Minibinder variants against dimethyladenosine transferase

The target was a dimethyladenosine transferase from Actinomycetota.

Target sequence: MADDVTVELTADRVSATTVVDADPSAVFDFLRRPANHAVISGDHTVRGAIKGPELLAPGSRFGMEMRIKLPYRVTSRVVEFEPDRLIAWCHFFGHRWRWELEPAGPGRTSVRETFDLGTAKIPAALRVIGLPQGHRGNVAKSVRNVANHFRA

Starting binder sequence: SEEAREDKFHAKIVVEKLIARSKSPDVAARLRQAGRNIKNARTDAELLARGADLDKLVADNMGYFVAER

The predicted pose of the binder on its target:
Amino acid sequence: MADDVTVELTADRVSATTVVDADPSAVFDFLRRPANHAVISGDHTVRGAIKGPELLAPGSRFGMEMRIKLPYRVTSRVVEFEPDRLIAWCHFFGHRWRWELEPAGPGRTSVRETFDLGTAKIPAALRVIGLPQGHRGNVAKSVRNVANHFRA
Amino acid sequence: SEEAREDKFHAKIVVEKLIARSKSPDVAARLRQAGRNIKNARTDAELLARGADLDKLVADNMGYFVAER
């Protein structure tokens, strides 16, 4: 289980990769439903979808209830979208959460989640407050949670 | 724009966290001014430029911040 998750860290990105026991379309459909994001959350910061469409599409905007000390809300906008392969949304100042899917054999998908500062307009500020390092465990937990959801 | 409002809201939070991590009263004062400049931006272009100013201030003063958690 733990050996199935690979974590990569670069100057502007932290990502985790694992194999999920489902076809790319099933995994993609799971990820594009904001109602599922609380289950996916690796640090339980995502408490649930508050607003937005049931199914995300290019340009979709959706609100999520977040919690660190107190409940607060964040609006996300879908900025990358390739059916069954790629979905990403941006948060404030343009950093992105990206999910990439590649077929890994029958009924299996290689799934990567990336926290990307390369698209952010304030990367030094975000690094100082610990967002990339703080997300290393979160991306690993998120991909593991997706894999657990589909475990046969 | 709504994206600008979200940026301003979160910029306030980011600035507060930067100040809490700052080891220098002078850097903290400059961070407060940078935060006010972002809050008072009137256009998307001003917001972008003032965000970049905040980020340059941080990048130029990395040694004045405590370790990340």

All structures and binding outcomes here are a model's in silico predictions, not measurements.

The first mutant combined Leu48→Asp, in helix 3 of the binder, with Arg69→Gln at its C-terminus. It outperformed the starting design in silico. Leu48 had rested against the target's Lys121, and Asp48 kept that contact while adding a salt bridge. Arg69 had only grazed the target's Gly130, and Gln69 made no lasting contact. The new charge pair seemed the likelier cause, although neither replacement was tested alone. This mutant became the template, the best design so far and the basis for the next mutant.

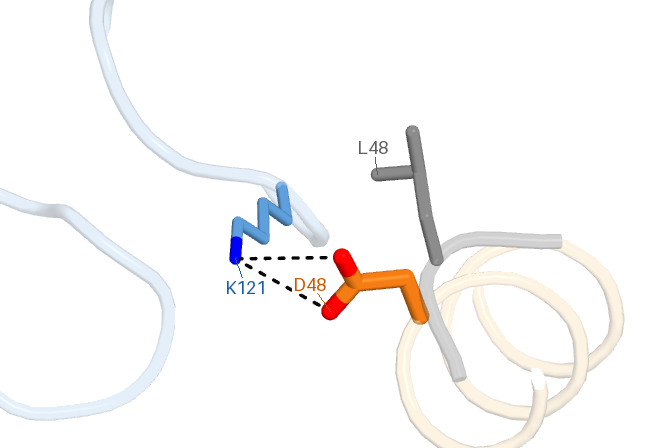
Leu48→Asp beside the target's Lys121, with the old side chain in gray, the new one in orange and the target's residues in blue. Each close-up shows one of several predicted models, with close polar atoms joined by dashes; the description keeps to bonds found in a majority of the models.

With Asp7→Phe in helix 1, the modelled interaction got stronger. Asp7 had touched the target's Phe93 and hydrogen-bonded to its backbone. Phe7 gave up that bond but lay against the target's Phe92, Phe93 and Lys121, and the binder's Glu3, Glu6 and His10 also gained contacts with the phenylalanine pair. An aromatic ring probably suited this nonpolar patch better than a carboxylate, which is costly to take out of water. Phe7 was carried forward.

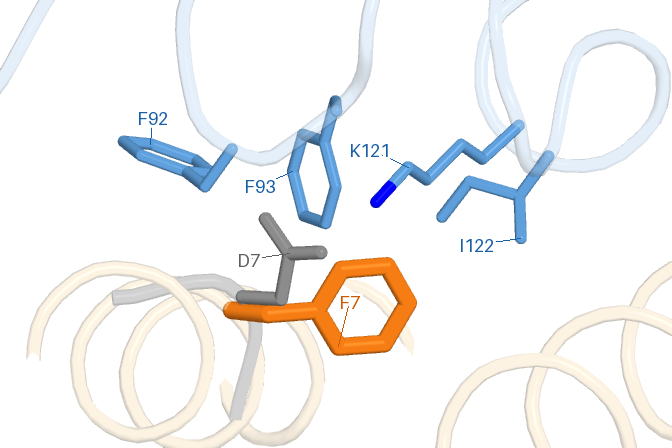
Asp7→Phe with the target's Phe92, Phe93, Lys121 and Ile122.

Ala11→Ser in helix 1 came together with Gly51→Met in helix 3, and the pair was predicted to be deleterious. Ser11 touched the target's Phe93 as alanine had. Met51 reached the target's Phe93 and Ile122, where glycine had only brushed Ile122, but the binder's Glu3 lost its salt bridge to Arg77 and its contact with Phe92. A hydroxyl in a nonpolar spot or crowding by methionine could have been responsible. Neither replacement was kept.

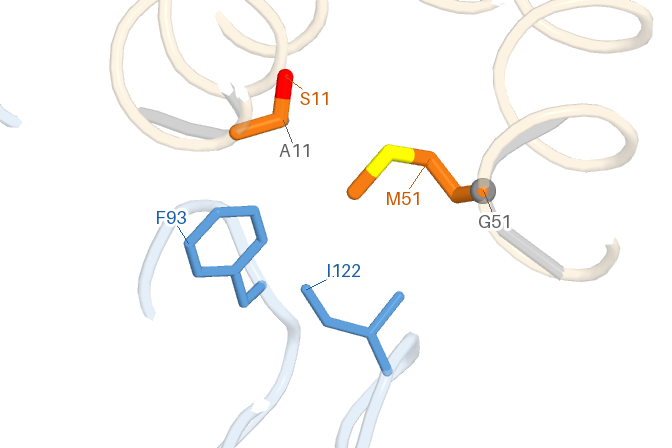
Gly51→Met and Ala11→Ser with the target's Phe93 and Ile122.

Ala67→Ile, in the binder's C-terminal loop, was predicted to be neutral. Ala67 had no consistent contact with the target, and isoleucine only skimmed its Arg127 and Val128. The binder's neighbouring Glu68 gained a backbone-to-backbone hydrogen bond with Val128 and a contact with Ile129, but these brought no evident benefit. The template stayed as it was.

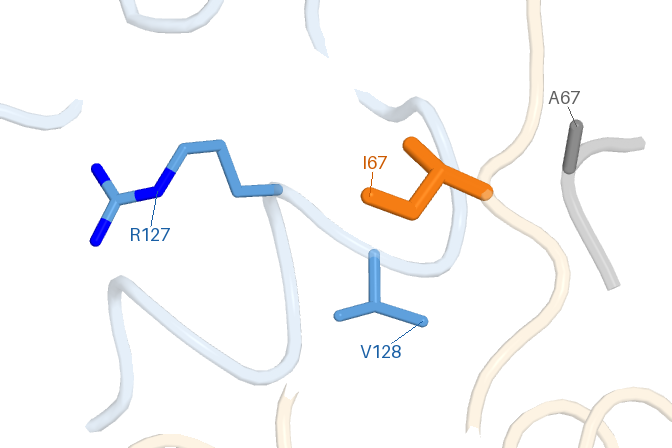
Ala67→Ile near the target's Arg127 and Val128.

The next mutant carried Glu2→Ser and Glu6→Met, both in helix 1, and was more likely to bind, by the model. Glu2 had made only glancing contact with the target's Thr75, and Ser2 had no steady partner. Glu6 had hydrogen-bonded to Thr75 and lain against the target's Val74, Thr75 and Phe92. Met6 instead met the rings of Tyr72 and Phe92. A flexible, sulfur-containing side chain sits well against aromatics, which may have outweighed the lost hydrogen bonds, though its share could not be separated from that of Ser2. Both entered the template.

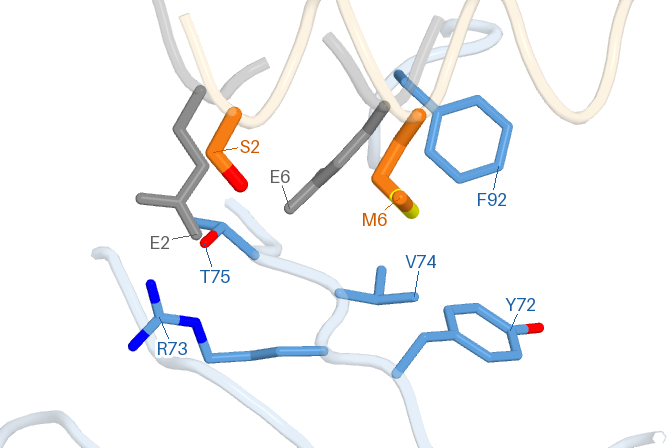
Glu6→Met and Glu2→Ser with the target's Tyr72, Val74, Thr75 and Phe92.

Leu18→Tyr in helix 1 and Asp55→Leu in helix 3 gave a mutant that underperformed the template in silico by a wide margin. The model could not place it reliably on the target, so only the old contacts offered clues. Leu18 had fitted against the target's Ala125, Val128 and Ile129. Asp55 had sat against Ile122, Pro123 and Ala124 and hydrogen-bonded to the backbone of Ala124 and Ala125, at the start of a target helix. A leucine side chain cannot make those bonds, and tyrosine may have been too large for its site. Both were discarded.

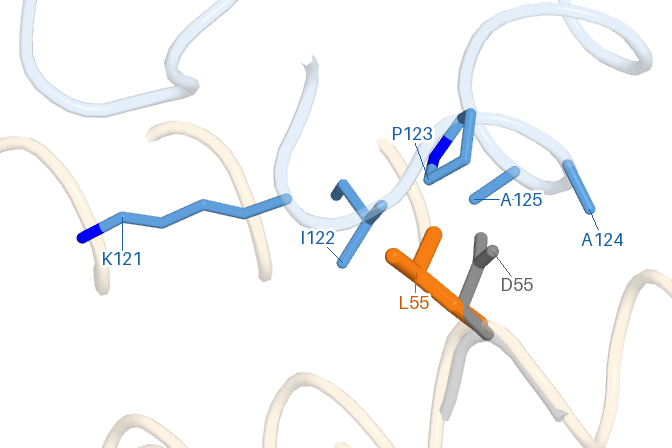
Asp55→Leu, with the mutant laid onto the template's pose, beside the target's Lys121 to Ala125.

When Glu3→Ile and Phe7→Val were made together in helix 1, the modelled interaction got weaker. Glu3 had leaned on the target's Phe92, whereas Ile3 held no regular contact. Val7 still touched the target's Phe92 and Phe93 but no longer reached Lys121. The short, branched valine probably covered less of the patch than a ring did, although the loss at position 3 may also have counted. The template kept Glu3 and Phe7.

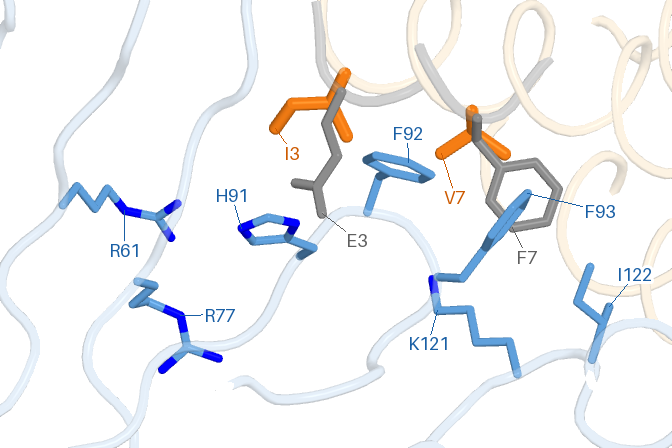
Phe7→Val and Glu3→Ile with target residues including Arg61, Arg77, Phe92, Phe93 and Lys121.

Ala11→Tyr, alone in helix 1, made the binder less likely to bind, by the model. Tyrosine kept the contact with the target's Phe93 and added Ile122, and the binder's Arg21 gained a hydrogen bond to the backbone of Ile129. Earlier in the helix, however, Glu3 lost the target's Phe92, Met6 lost Tyr72 and Phe7 lost Lys121. This suggested that the large ring shifted the helix, exchanging useful contacts for less useful ones. Ala11 was retained.

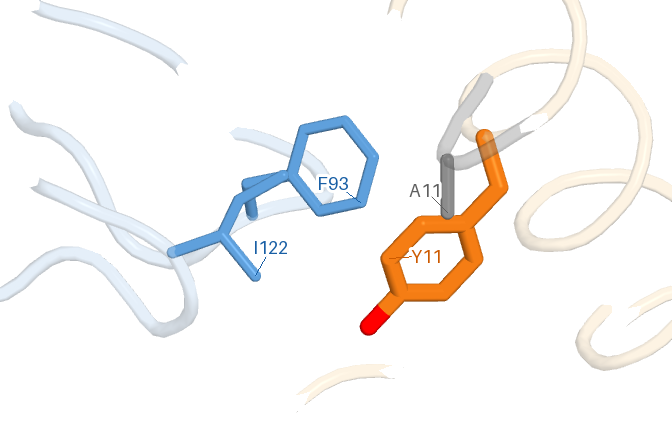
Ala11→Tyr with the target's Phe93 and Ile122.

Met6→Phe in helix 1, paired with Gly51→Leu in helix 3, was predicted to be strongly deleterious. Phe6 kept the target's Tyr72 and Phe92 and added Val74, while Leu51 made fuller contact with Ile122 than glycine had. Elsewhere, the binder's Glu3 came away from Phe92 and its Val14 from Phe93. The added bulk may have disturbed how helix 1 sat on the phenylalanine pair, but the contacts did not clearly explain so large a drop. The mutant was set aside.

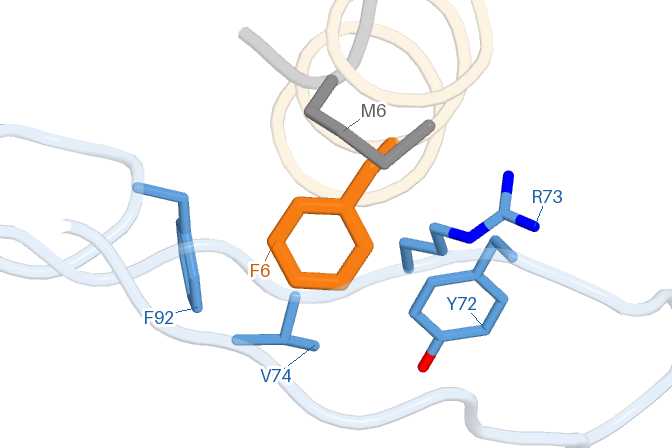
Met6→Phe with the target's Tyr72, Arg73, Val74 and Phe92.

Asp55→Trp in helix 3 left the binder far less likely to bind, by the model. No dependable bound arrangement emerged. Aspartate is well suited to capping the start of a helix, where backbone NH groups lack partners, and Asp55 had appeared to do this at the target's Ala124 and Ala125. Tryptophan offers no comparable acceptor and is much larger, so lost bonds and crowding were both plausible. Asp55 stayed.

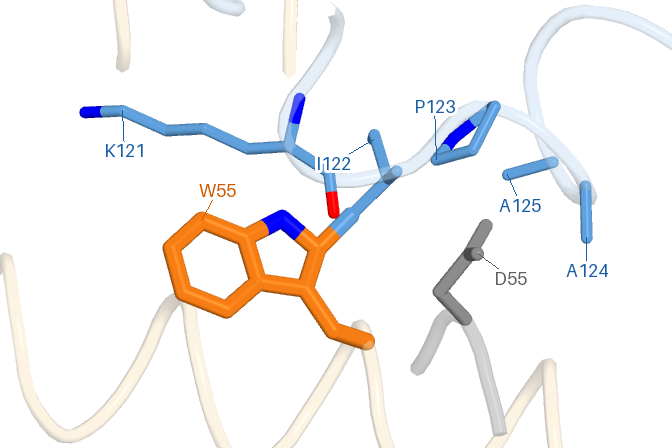
Asp55→Trp with the target's Lys121, Ile122, Pro123, Ala124 and Ala125.

After the single replacement Phe7→Leu in helix 1, the modelled interaction got much weaker. Like valine, leucine touched the target's Phe92 and Phe93 but missed Lys121, and the binder's Glu3 lost its contact with Phe92. Hydrophobicity alone therefore seemed insufficient at position 7, where the reach and flat face of the ring probably mattered. The contacts did not show why this mutant fell further than the one carrying valine. Phe7 remained in the template.

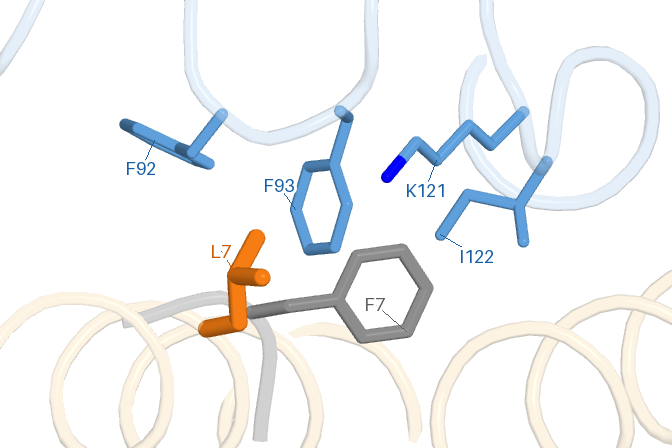
Phe7→Leu with the target's Phe92, Phe93, Lys121 and Ile122.

The His10→Gly mutant, also in helix 1, performed about as well as the template in silico. His10 had lain against the target's Tyr72, Phe92 and Phe93, while glycine made only faint contact with the two phenylalanines. Despite its place among these rings, the histidine side chain apparently contributed little on balance. The replacement was not adopted.

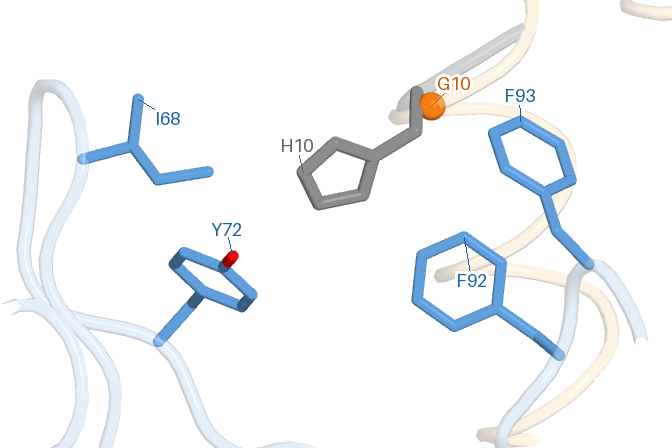
His10→Gly with the target's Ile68, Tyr72, Phe92 and Phe93.

Met62→Ile, in the loop after helix 3, left the modelled interaction about the same. Methionine had rested on the target's Val128, which the shorter isoleucine scarcely reached. The binder's Leu18, Arg21, Val58 and Phe65 also touched Val128, which may have made this contact dispensable. The template kept Met62.

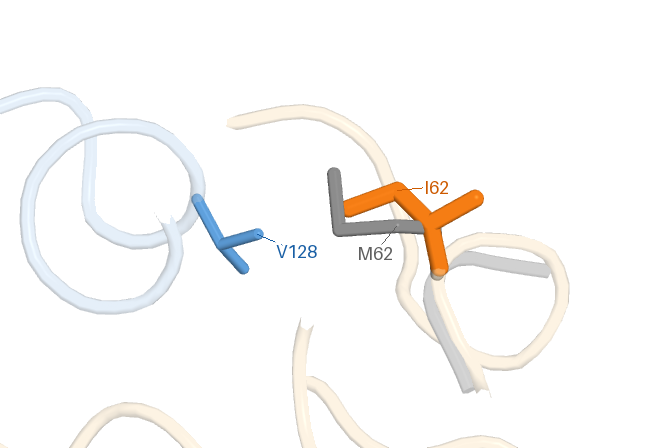
Met62→Ile beside the target's Val128.

With Asp55→Lys in helix 3, the mutant greatly underperformed in silico. Lysine still touched the target's Ile122 and Pro123, but the contact with Ala124 and the hydrogen bonds to the Ala124 and Ala125 backbone were gone. The binder's Val58 also lost Val128, and new contacts from its Met6 and Leu54 did not compensate. A lysine side chain cannot accept these bonds, and its positive charge is poorly matched to the start of a helix. Loss of the cap was an explanation that fitted leucine, tryptophan and lysine alike. Asp55 was again retained.

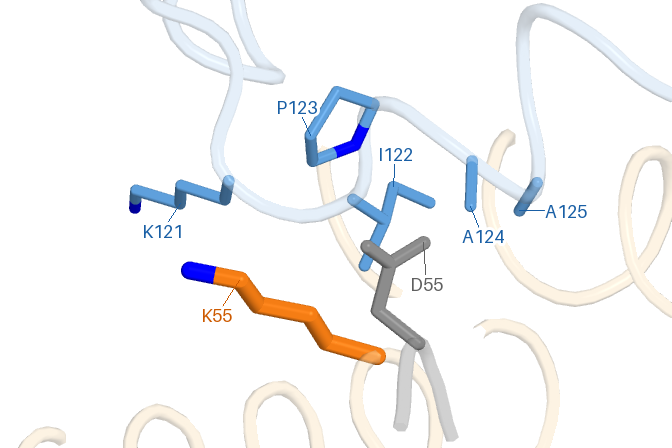
Asp55→Lys with the target's Lys121, Ile122, Pro123, Ala124 and Ala125.

Met6→Phe and His10→Asn, both in helix 1, were together predicted to be deleterious. Phe6 added the target's Arg73 and Val74 to the Tyr72 and Phe92 that methionine had touched. Asn10 kept Phe92 and Phe93 but lost Tyr72. Because position 10 had tolerated glycine, and both mutants with Phe6 had lost ground, suspicion fell on the rigid ring at position 6, though it was never tested alone. Neither replacement was carried forward.

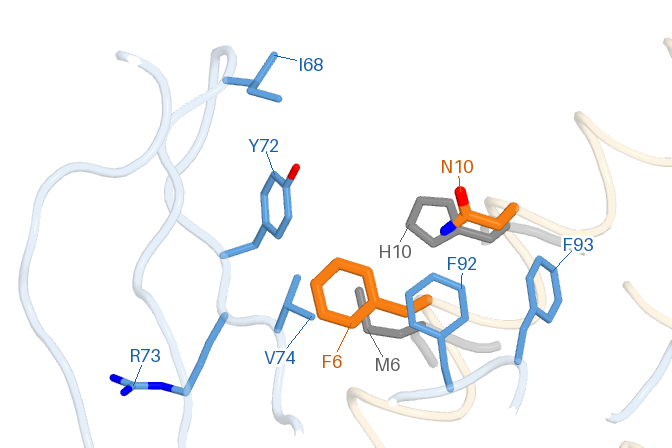
Met6→Phe and His10→Asn with the target's Tyr72, Arg73, Val74, Phe92 and Phe93.

The Ala59→Arg mutant, in helix 3, was about as likely to bind as the template, by the model. Alanine had been at the edge of contact with the target's Ala124. Arginine lay against it more fully but formed no salt bridge or hydrogen bond with the target, which may be why the extra contact made little difference. The template was unchanged.

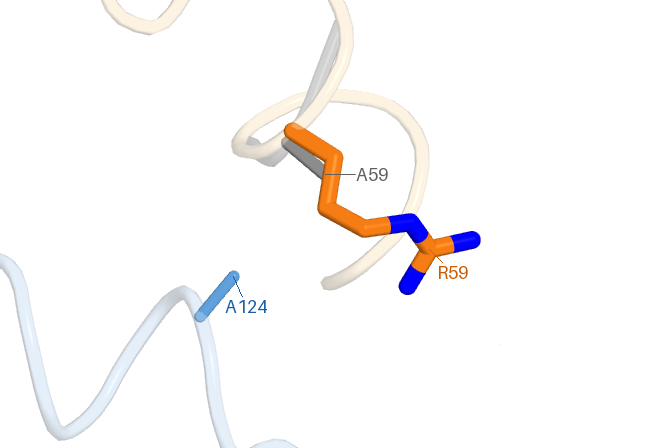
Ala59→Arg beside the target's Ala124.

The best design overall carried Glu2→Ser, Glu6→Met, Asp7→Phe, Leu48→Asp and Arg69→Gln. It far outperformed the starting design in silico, and its interface was predicted with confidence.

Final binder sequence: SSEARMFKFHAKIVVEKLIARSKSPDVAARLRQAGRNIKNARTDAELDARGADLDKLVADNMGYFVAEQ

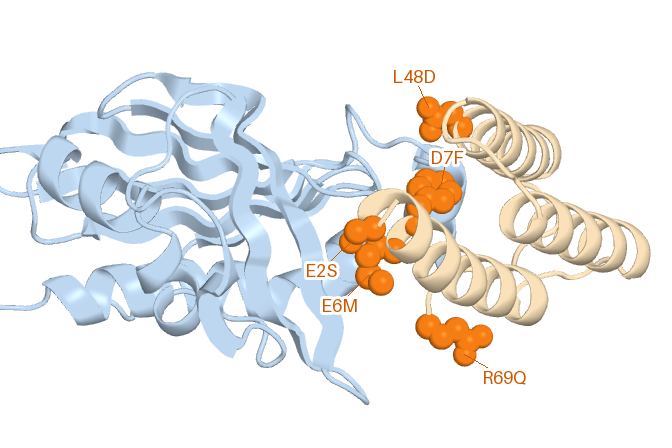
The whole final complex, with the target in pale blue, the binder in pale orange and the side chains that differ from the start as orange spheres.

Against this target, the predictions favored two binder residues most clearly. One was phenylalanine at position 7, spanning the target's Phe92, Phe93 and Lys121. The other was aspartate at position 55, accepting hydrogen bonds from the backbone of the target's Ala124 and Ala125. On the weaker evidence of paired replacements, they also favored a flexible methionine at position 6, against Tyr72 and Phe92, and an acidic residue at position 48, opposite Lys121. The binder's Val14, Lys17, Leu18, Arg21, Val58 and Phe65 covered the nonpolar target surface around Ala125, Val128 and Ile129, although none was varied alone.

The predictions argued against giving up the aspartate at binder position 55, putting an aliphatic or acidic residue at 7, or placing a large ring at 11. Serine at 11, phenylalanine at 6 and bulky side chains at 51 each appeared only in pairs that underperformed, leaving Ala11, Met6 and Gly51 as the safer choices. Positions 10, 59, 62 and 67 tolerated the replacements tried. Added bulk often made new contacts without improving predicted binding, so the model favored a close fit to the target's phenylalanine pair and helix start over simply touching more of its surface.